Engineer: An isoleucine on a target loop lies against both the first and third helices of our 76-residue minibinder. The target is an inhibitor I9 domain-containing protein from Penicillium.

Target sequence: MAENDYVVVFKDTATNDQIDKYANRVTNAGGSIHSIYYRNDNPIIYGFIAGIPHHIYSSFQDDDLIEYVEDVEAKEPL

Starting binder: QEEPIISERERRRLRRMLERMEASIDALGLDFLKPKVREMIDALSNDPSITEAEGKQFMRILLRILIFIRRFRKKQ

In silico complex, binder last:
């Protein structure tokens, strides 16, 4: 099982429909969506937390709508 | 000036995210996280020299705290 959990932060120009399309790409590739923040009243981030399969991970890092991708499994201290 | 300064748009966005995170920390009683979050809010409010690289670092720290809060909520 070649996936890690990531937090994906979208640019503030992204729409909810666009974020949904990216979430669907994750699940269609065999990943999982753990949280989608735009569905909250006061979201901390525009984006989602997801298990992203390794074979599609790099497409998220180079995407024009994505601001930031952070590896949840990183063990670096705060 | 060799390193780009964070844009005003990104500064406001980061500050807003951190303020929302502080509210979540308060609601959950996770006071030990507040000093780090307040430090970043104060820097984004008062320091005109925050670079894009430093803004990315603030975002990384914000996201790691977010992950911690999510894991904490799962234990409740």
């Amino acid at each position: 099982m070649a996936e890690n959990d990531y937090v994906v932060v979208f640019k503030d120009t992204a729409t909810n429909d666009q974020i949904d399309k990216y979430a669907n790409r994750v699940t269609n590739a065999g990943g999982s969506i753990h949280s989608i923040y735009y569905r909250n009243d006061n979201p901390i981030i525009y984006g989602f937390i997801a298990g992203i399969p390794h074979h599609i991970y790099s497409s998220f890092q180079d995407d024009d709508l994505i601001e930031y991708v952070e590896d949840v499994e990183a063990k670096e201290p705060l | 000036q060799e390193e780009p300064i964070i844009s005003e748009r990104e500064r406001r966005r980061l500050r807003r995210m951190l303020e929302r995170m502080e509210a979540s920390i308060d609601a959950l009683g996770l006071d030990f996280l507040k000093p780090k979050v307040r430090e970043m809010i104060d820097a984004l409010s008062n320091d005109p020299s925050i670079t894009e690289a430093e803004g990315k670092q603030f975002m990384r720290i914000l996201l790691r705290i977010l992950i911690f809060i999510r894991r904490f909520r799962k234990k409740q």

How should I read the results?

Analyst: Every structure and binding effect here comes from calculation, not experiment. That isoleucine is the target's Ile44. Each variant makes substitutions in the binder and is compared with the incumbent, the best design so far.

Engineer: Take p.Arg20Asn+p.Lys56Glu. Arg20, in helix 1, hydrogen-bonds to the target's Pro43 backbone and lies against Ile44. Lys56, in helix 3, rests on target Tyr68.

Analyst: Predicted affinity decreases sharply. No reliable pose emerges, so there are no new contacts to read, and neither substitution can be singled out.

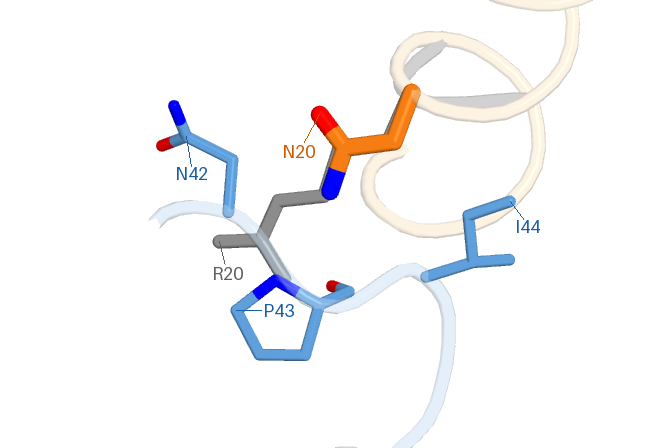
Binder p.Arg20Asn overlaid on the earlier pose near target Asn42, Pro43 and Ile44, with the old side chain gray, the new one orange and target residues blue. Only one of the repeated predictions is pictured each time, with dashes for its possible hydrogen bonds; the discussion ignores those that don't recur across predictions.

Engineer: What about p.Arg9Glu+p.Arg64Ala? Arg9 forms a salt bridge with target Asp12. Arg64 forms one with target Glu70, bonds to the Glu76 backbone and touches Leu78.

Analyst: The predicted effect is strongly negative, and the binder's placement becomes uncertain. Glutamate may repel Asp12, while alanine cannot hydrogen-bond to Glu70.

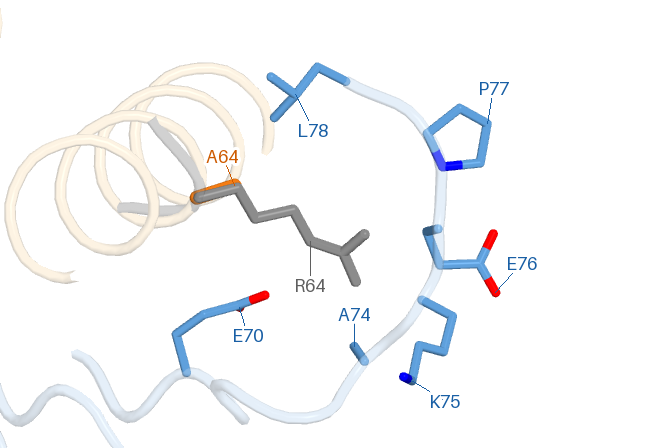
Binder p.Arg64Ala overlaid on the earlier pose beside target Glu70, Glu76 and Leu78.

Engineer: And p.Asp26Thr+p.Arg64Gln? Asp26, in helix 1, has no lasting target contact, and Arg64 has that same network.

Analyst: Predicted affinity decreases steeply, with no dependable pose. Glutamine gives up the salt bridge, but its effect can't be separated from the threonine's.

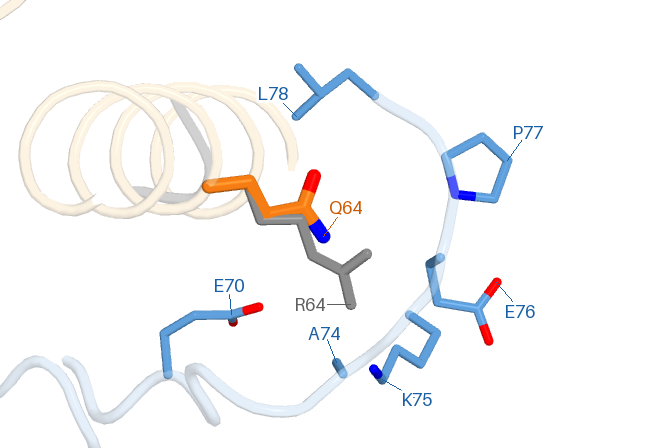
Binder p.Arg64Gln overlaid on the earlier pose near target Glu70, Glu76 and Leu78.

Engineer: In p.Arg64His+p.Arg71Met, the Glu70 partner changes along with Arg71, which only grazes target Val72 and Glu73.

Analyst: The predicted effect is very negative, and the complex is poorly defined. Removing two positive charges beside an acidic stretch of the target may contribute.

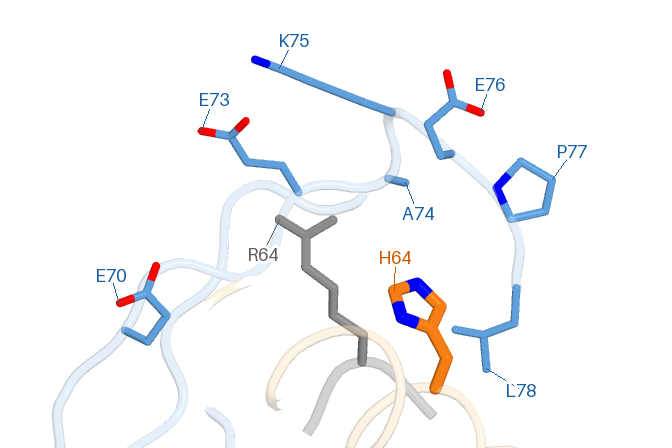
Binder p.Arg64His near target Glu70, Glu73, Glu76 and Leu78.

Engineer: How does p.Glu10Lys+p.Leu63His fare? Glu10 sits near a like charge, target Glu67. Leu63 packs against the target's Val9, Tyr68 and Glu70.

Analyst: There is a large decrease in predicted affinity, and no convincing pose. Lysine should ease the repulsion, so I suspect the polar histidine, which would suit that largely nonpolar strand surface poorly.

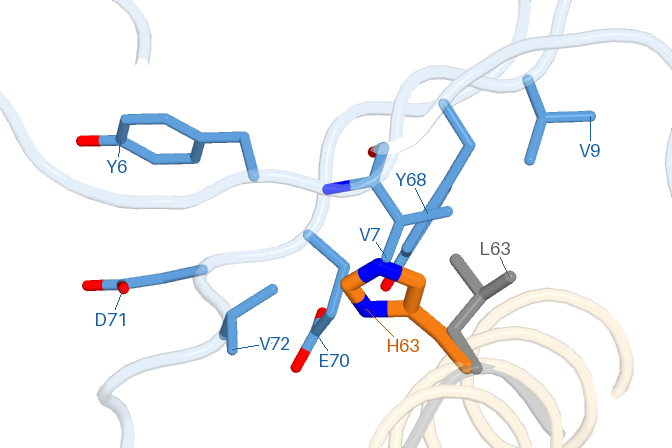
Binder p.Leu63His overlaid on the earlier pose against target Val7, Val9, Tyr68 and Glu70.

Engineer: Then p.Met17Val+p.Arg70Lys? Met17 brushes target Val9 and Ile44, and Arg70 lies on target Ile49.

Analyst: The predicted effect is heavily negative, leaving the binding mode unresolved. Both replacements are smaller and might cover less hydrophobic surface, but the old contacts hardly explain so large a loss.

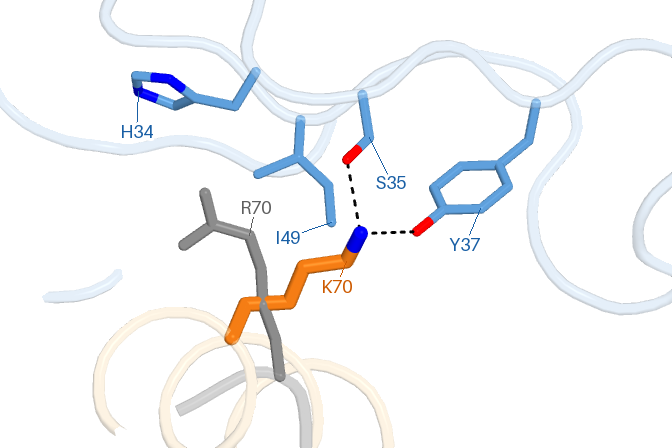
Binder p.Arg70Lys near target His34, Ser35, Tyr37 and Ile49.

Engineer: Consider p.Arg13Leu+p.Arg20His. Arg13 bonds to the target's Phe10 backbone, touches Lys11 and Asp12, and pairs with Glu67. Arg20 holds the Pro43–Ile44 loop.

Analyst: Predicted affinity decreases greatly, and no pose is trustworthy. Leucine can supply neither Arg13's hydrogen bond nor its charge, a plausible cause, though the histidine may share responsibility.

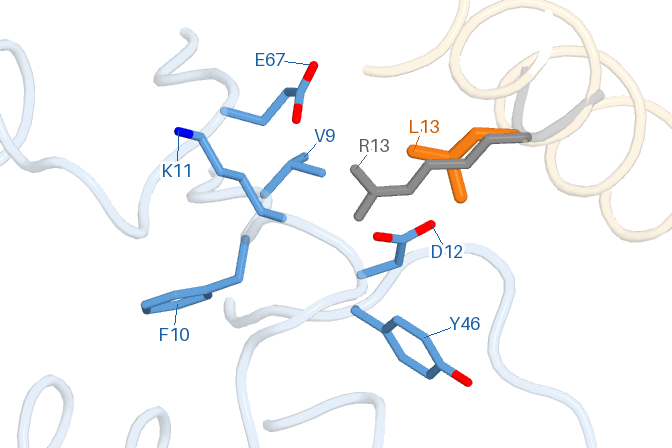
Binder p.Arg13Leu overlaid on the earlier pose near target Phe10, Lys11, Asp12 and Glu67.

Engineer: What of p.Ala53Gly+p.Ile67Tyr, both in helix 3? Ala53 makes no regular target contact, while Ile67 sits on target Val7 and Val72.

Analyst: The predicted effect is positive, and this becomes the incumbent. Tyr67 hydrogen-bonds to target Asp5 and packs against it, Ile49 and Val72. Binder Leu66 also reaches Ile49, while binder Lys36 and Ile65 leave target Leu78. The longer, hydroxyl-tipped ring may help by reaching the aspartate, although Gly53, still without contacts, isn't tested separately.

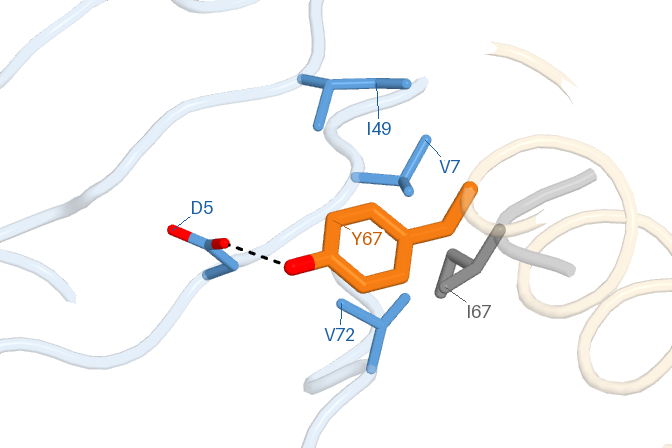
Binder p.Ile67Tyr among target Asp5, Val7, Ile49 and Val72.

Engineer: On that background, p.Arg20Asn+p.Met21Ala? Arg20 now hydrogen-bonds to target Asn42, and both old residues lean on Ile44.

Analyst: Predicted affinity decreases markedly, without a credible pose. Shortening both side chains may leave Ile44 too exposed, with alanine offering little of methionine's hydrophobic reach.

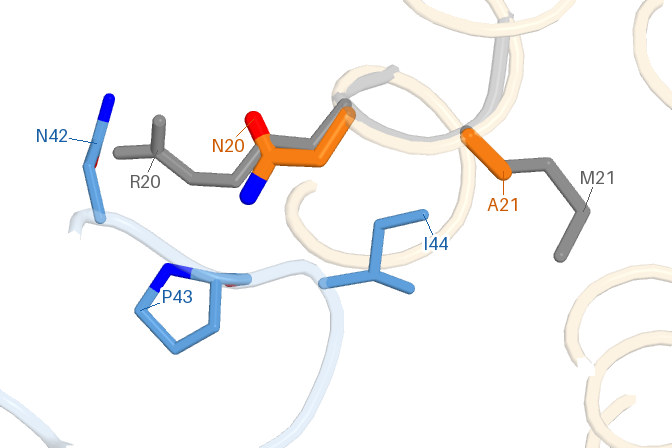
Binder p.Arg20Asn+p.Met21Ala overlaid on the earlier pose beside target Asn42, Pro43 and Ile44.

Engineer: How about p.Leu66Met+p.Arg73Leu? Leu66 nestles among target Tyr37, Ile44, Ile45 and Ile49. Arg73 has no persistent partner.

Analyst: Here the predicted effect is negative. Met66 keeps the same neighbours, Leu73 stays clear of the target, and binder Arg64 gains a bond to the target's Glu76 backbone. The contacts don't explain the decline, though flexible methionine may fit less snugly than leucine.

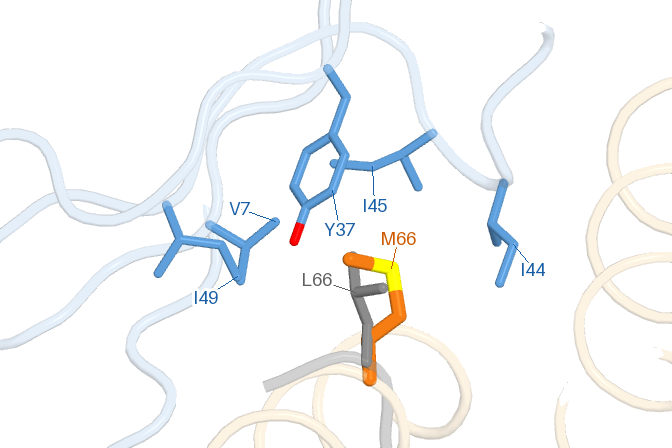
Binder p.Leu66Met among target Tyr37, Ile44, Ile45 and Ile49.

Engineer: And p.Arg64Gln+p.Arg70Trp? In the incumbent, Arg64 pairs with target Glu70 and bonds to the Ala74 backbone, while Arg70 rests on target Ile49.

Analyst: Predicted affinity increases, and both substitutions carry forward. Gln64 hydrogen-bonds to target Glu70 and touches Val72. Trp70 covers target His34 as well as Ile49, and binder Lys56 settles on target Tyr68. The broad indole plausibly buries more strand surface. Gln64 also appeared in an earlier heavy loss, so it may depend on its surroundings, but a salt bridge there evidently isn't essential.

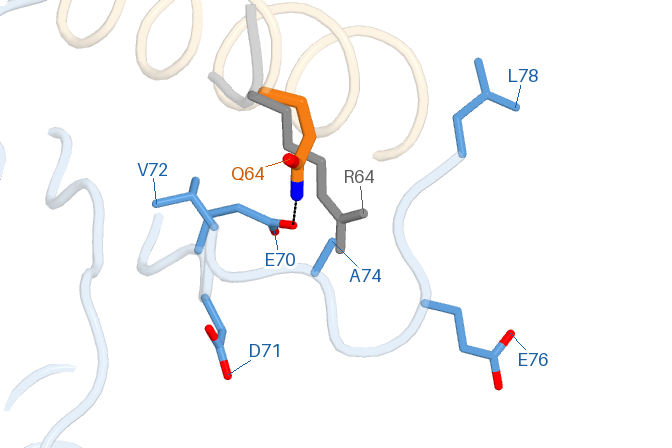
Binder p.Arg64Gln beside target Glu70, Val72 and Ala74.

Engineer: Now p.Leu63Trp+p.Tyr67Ile. Leu63 contacts target Val7, Val9, Tyr68 and Glu70. Tyr67 bonds to target Asp5 and touches Ile49 and Val72.

Analyst: The predicted effect is severely negative, with no settled pose. Isoleucine occupied position 67 at the start, so the likelier trouble is tryptophan crowding the leucine's space.

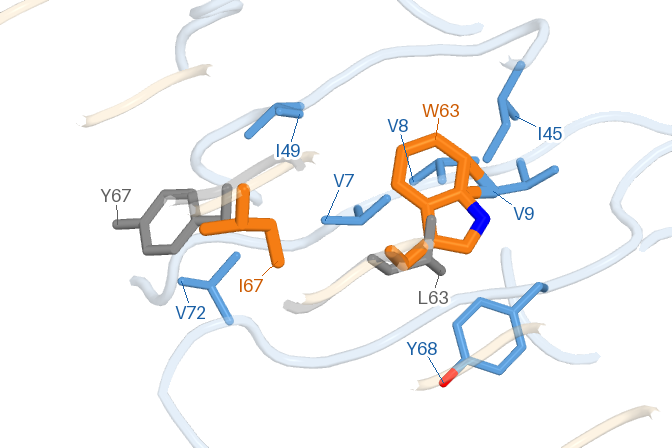
Binder p.Leu63Trp+p.Tyr67Ile near target Val7, Val9, Tyr68 and Val72.

Engineer: What happens with p.Arg20Asn+p.Tyr67Ile? Arg20 lies along target Asn42 and Ile44 and bonds to the Pro43 backbone. Tyr67 still holds target Asp5.

Analyst: An increase in predicted affinity makes this the incumbent. Asn20 hydrogen-bonds to the backbone of target Asn42 and Pro43, and fits against both and Ile44. Ile67 returns to target Val7 and Val72. Binder Trp70 gains a hydrogen bond to target Ser35 and contact with Val72, and binder Arg71 pairs with target Glu73. Packing is lost between binder Lys56 and target Tyr68, Arg60 and target Glu70, and Leu63 and target Val7.

The short amide seems suited to the loop backbone, and the smaller isoleucine may let Trp70 settle. Both substitutions featured in losing variants, so the combination appears to matter.

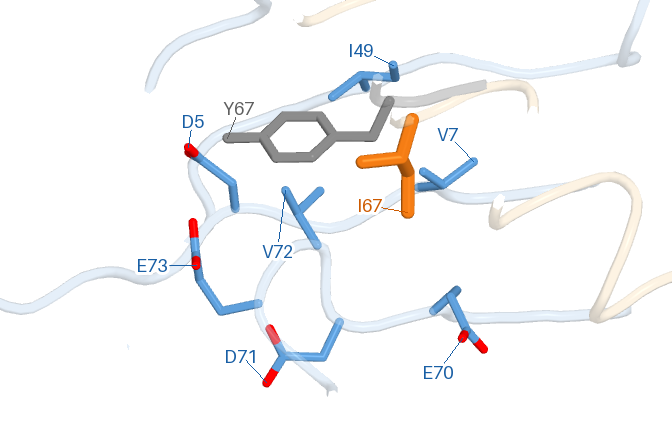
Binder p.Tyr67Ile near target Asp5, Val7, Ile49 and Val72.

Engineer: Take p.Lys56Glu+p.Gln57Arg. Lys56 now only skims target Tyr68, and Gln57 skims target Leu78.

Analyst: Predicted affinity is essentially unchanged, so the incumbent stays. Glu56 remains marginal at Tyr68, as Arg57 is at target Glu76 and Leu78. Both probably lie too far toward the rim for charge to matter much.

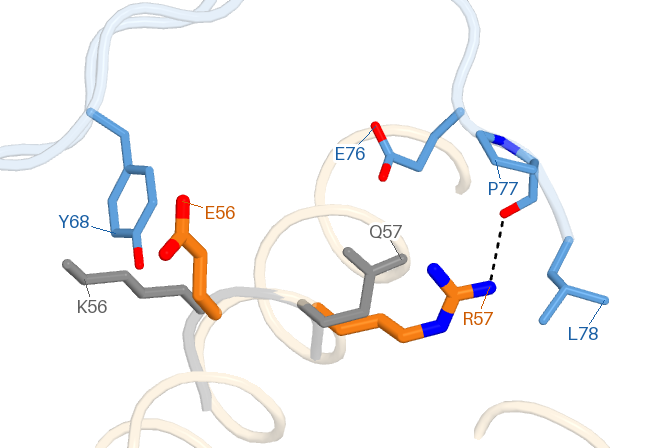
Binder p.Lys56Glu+p.Gln57Arg near target Tyr68, Glu76 and Leu78.

Engineer: And p.Leu66Ile+p.Ile67Val? Leu66 meets target Tyr37, Ile44 and Ile45, while Ile67 meets target Val7 and Val72.

Analyst: The predicted effect is strongly negative. Ile66 loses Tyr37 and Val67 loses Val7. Binder Asn20 also stops packing against target Pro43, and Trp70 loses its bond to target Ser35. Shifting a branch and removing a carbon probably loosen the hydrophobic centre, although their shares are unknown.

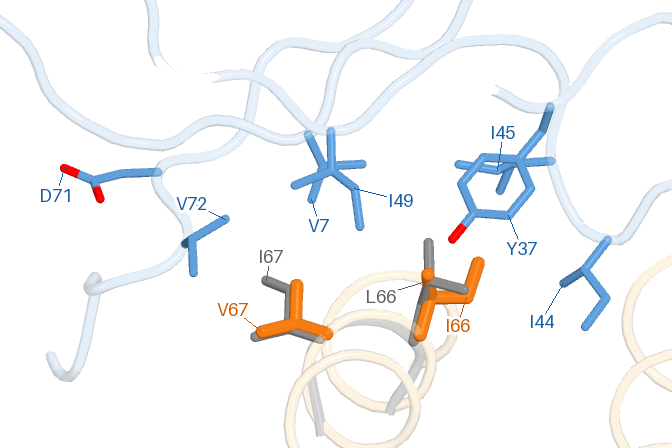
Binder p.Leu66Ile+p.Ile67Val facing target Val7, Tyr37, Ile44, Ile45 and Val72.

Engineer: What about p.Lys56Glu+p.Arg73Leu? Lys56 is only just within reach of target Tyr68, and Arg73 has no stable contact.

Analyst: The predicted effect is neutral. Glu56 grazes Tyr68 and Leu73 stays unengaged. This points to Met66 as the cause of the earlier decline involving Leu73, though the background differs.

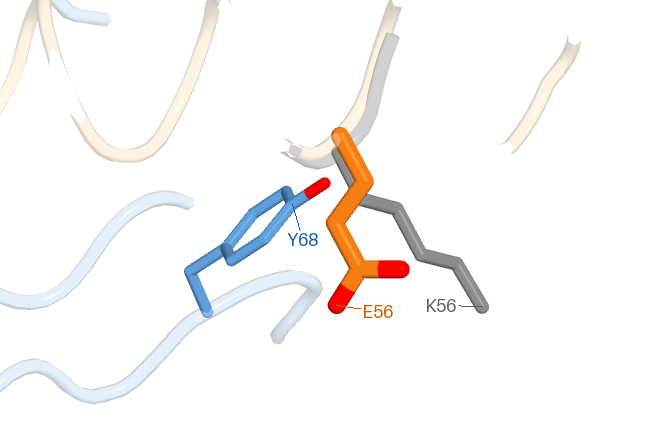
Binder p.Lys56Glu beside target Tyr68.

Engineer: How does p.Arg9Trp+p.Leu63Val compare? Arg9 pairs with target Asp12, and Leu63 rests on target Val9 and Glu70.

Analyst: Predicted affinity decreases. Trp9 hydrogen-bonds to Asp12 and lies against it, but cannot form a salt bridge. Val63 touches target Val7, Tyr68 and Glu70 but misses Val9, and binder Trp70 loses target Val72. Either the lost charge or the shorter reach could be responsible.

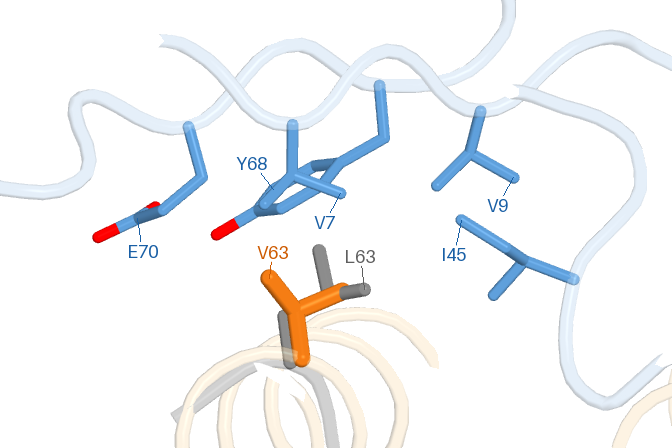
Binder p.Leu63Val near target Val7, Val9, Tyr68 and Glu70.

Engineer: And p.Gln57Phe+p.Ile61Thr? Both old residues make only glancing contact with target Leu78.

Analyst: Predicted affinity stays about level, and the incumbent remains. Neither new residue holds on to the target, suggesting that these brushes with its tail contribute little.

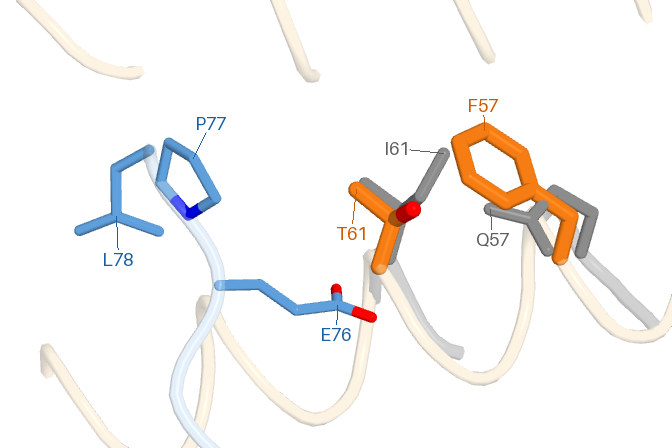
Binder p.Gln57Phe+p.Ile61Thr near target Glu76, Pro77 and Leu78.

Engineer: Which design comes out best overall?

Analyst: The one produced by p.Arg20Asn+p.Tyr67Ile. Relative to the start it carries p.Arg20Asn+p.Ala53Gly+p.Arg64Gln+p.Arg70Trp, with position 67 back at isoleucine. Its predicted affinity is far higher, and its interface is modelled with confidence.

Final binder: QEEPIISERERRRLRRMLENMEASIDALGLDFLKPKVREMIDALSNDPSITEGEGKQFMRILLQILIFIWRFRKKQ

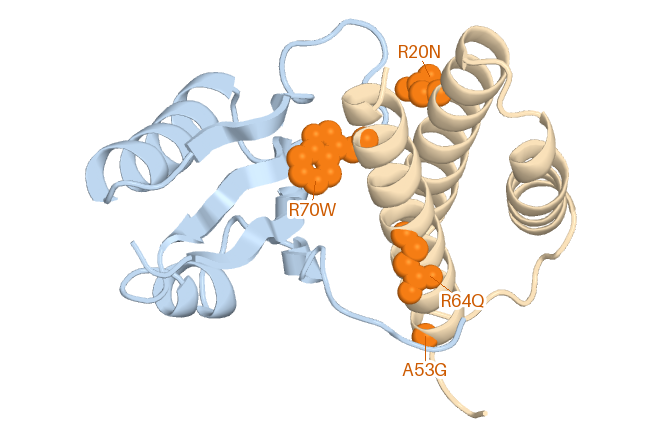
The whole final complex, with the target pale blue, the binder pale orange and side chains that differ from the start as orange spheres.

Engineer: So what does this target want from a binder?

Analyst: The predictions favor a closely fitted hydrophobic face on helix 3: Leu63 on target Val9, Leu66 on target Tyr37, Ile44 and Ile45, and Ile67 on target Val7 and Val72. Beside these, they favor a broad aromatic that can hydrogen-bond, Trp70, over target His34, Ser35 and Ile49.

On helix 1, they favor Met17 and Met21 covering target Ile44 and, in this setting, the short amide of Asn20 on the neighbouring backbone. Positive side chains suit the acidic edges: Arg9 at target Asp12, Arg13 at target Glu67 and, on helix 3, Arg71 at target Glu73. Binder positions 56, 57, 61 and 73 look tolerant in the final design.

They argue against polar, bulky or shorter residues at binder position 63, reshaping Leu66, trimming Ile67 or Met21, and removing the charges of Arg9 and Arg13. Since every variant pairs substitutions, each of these preferences is an inference.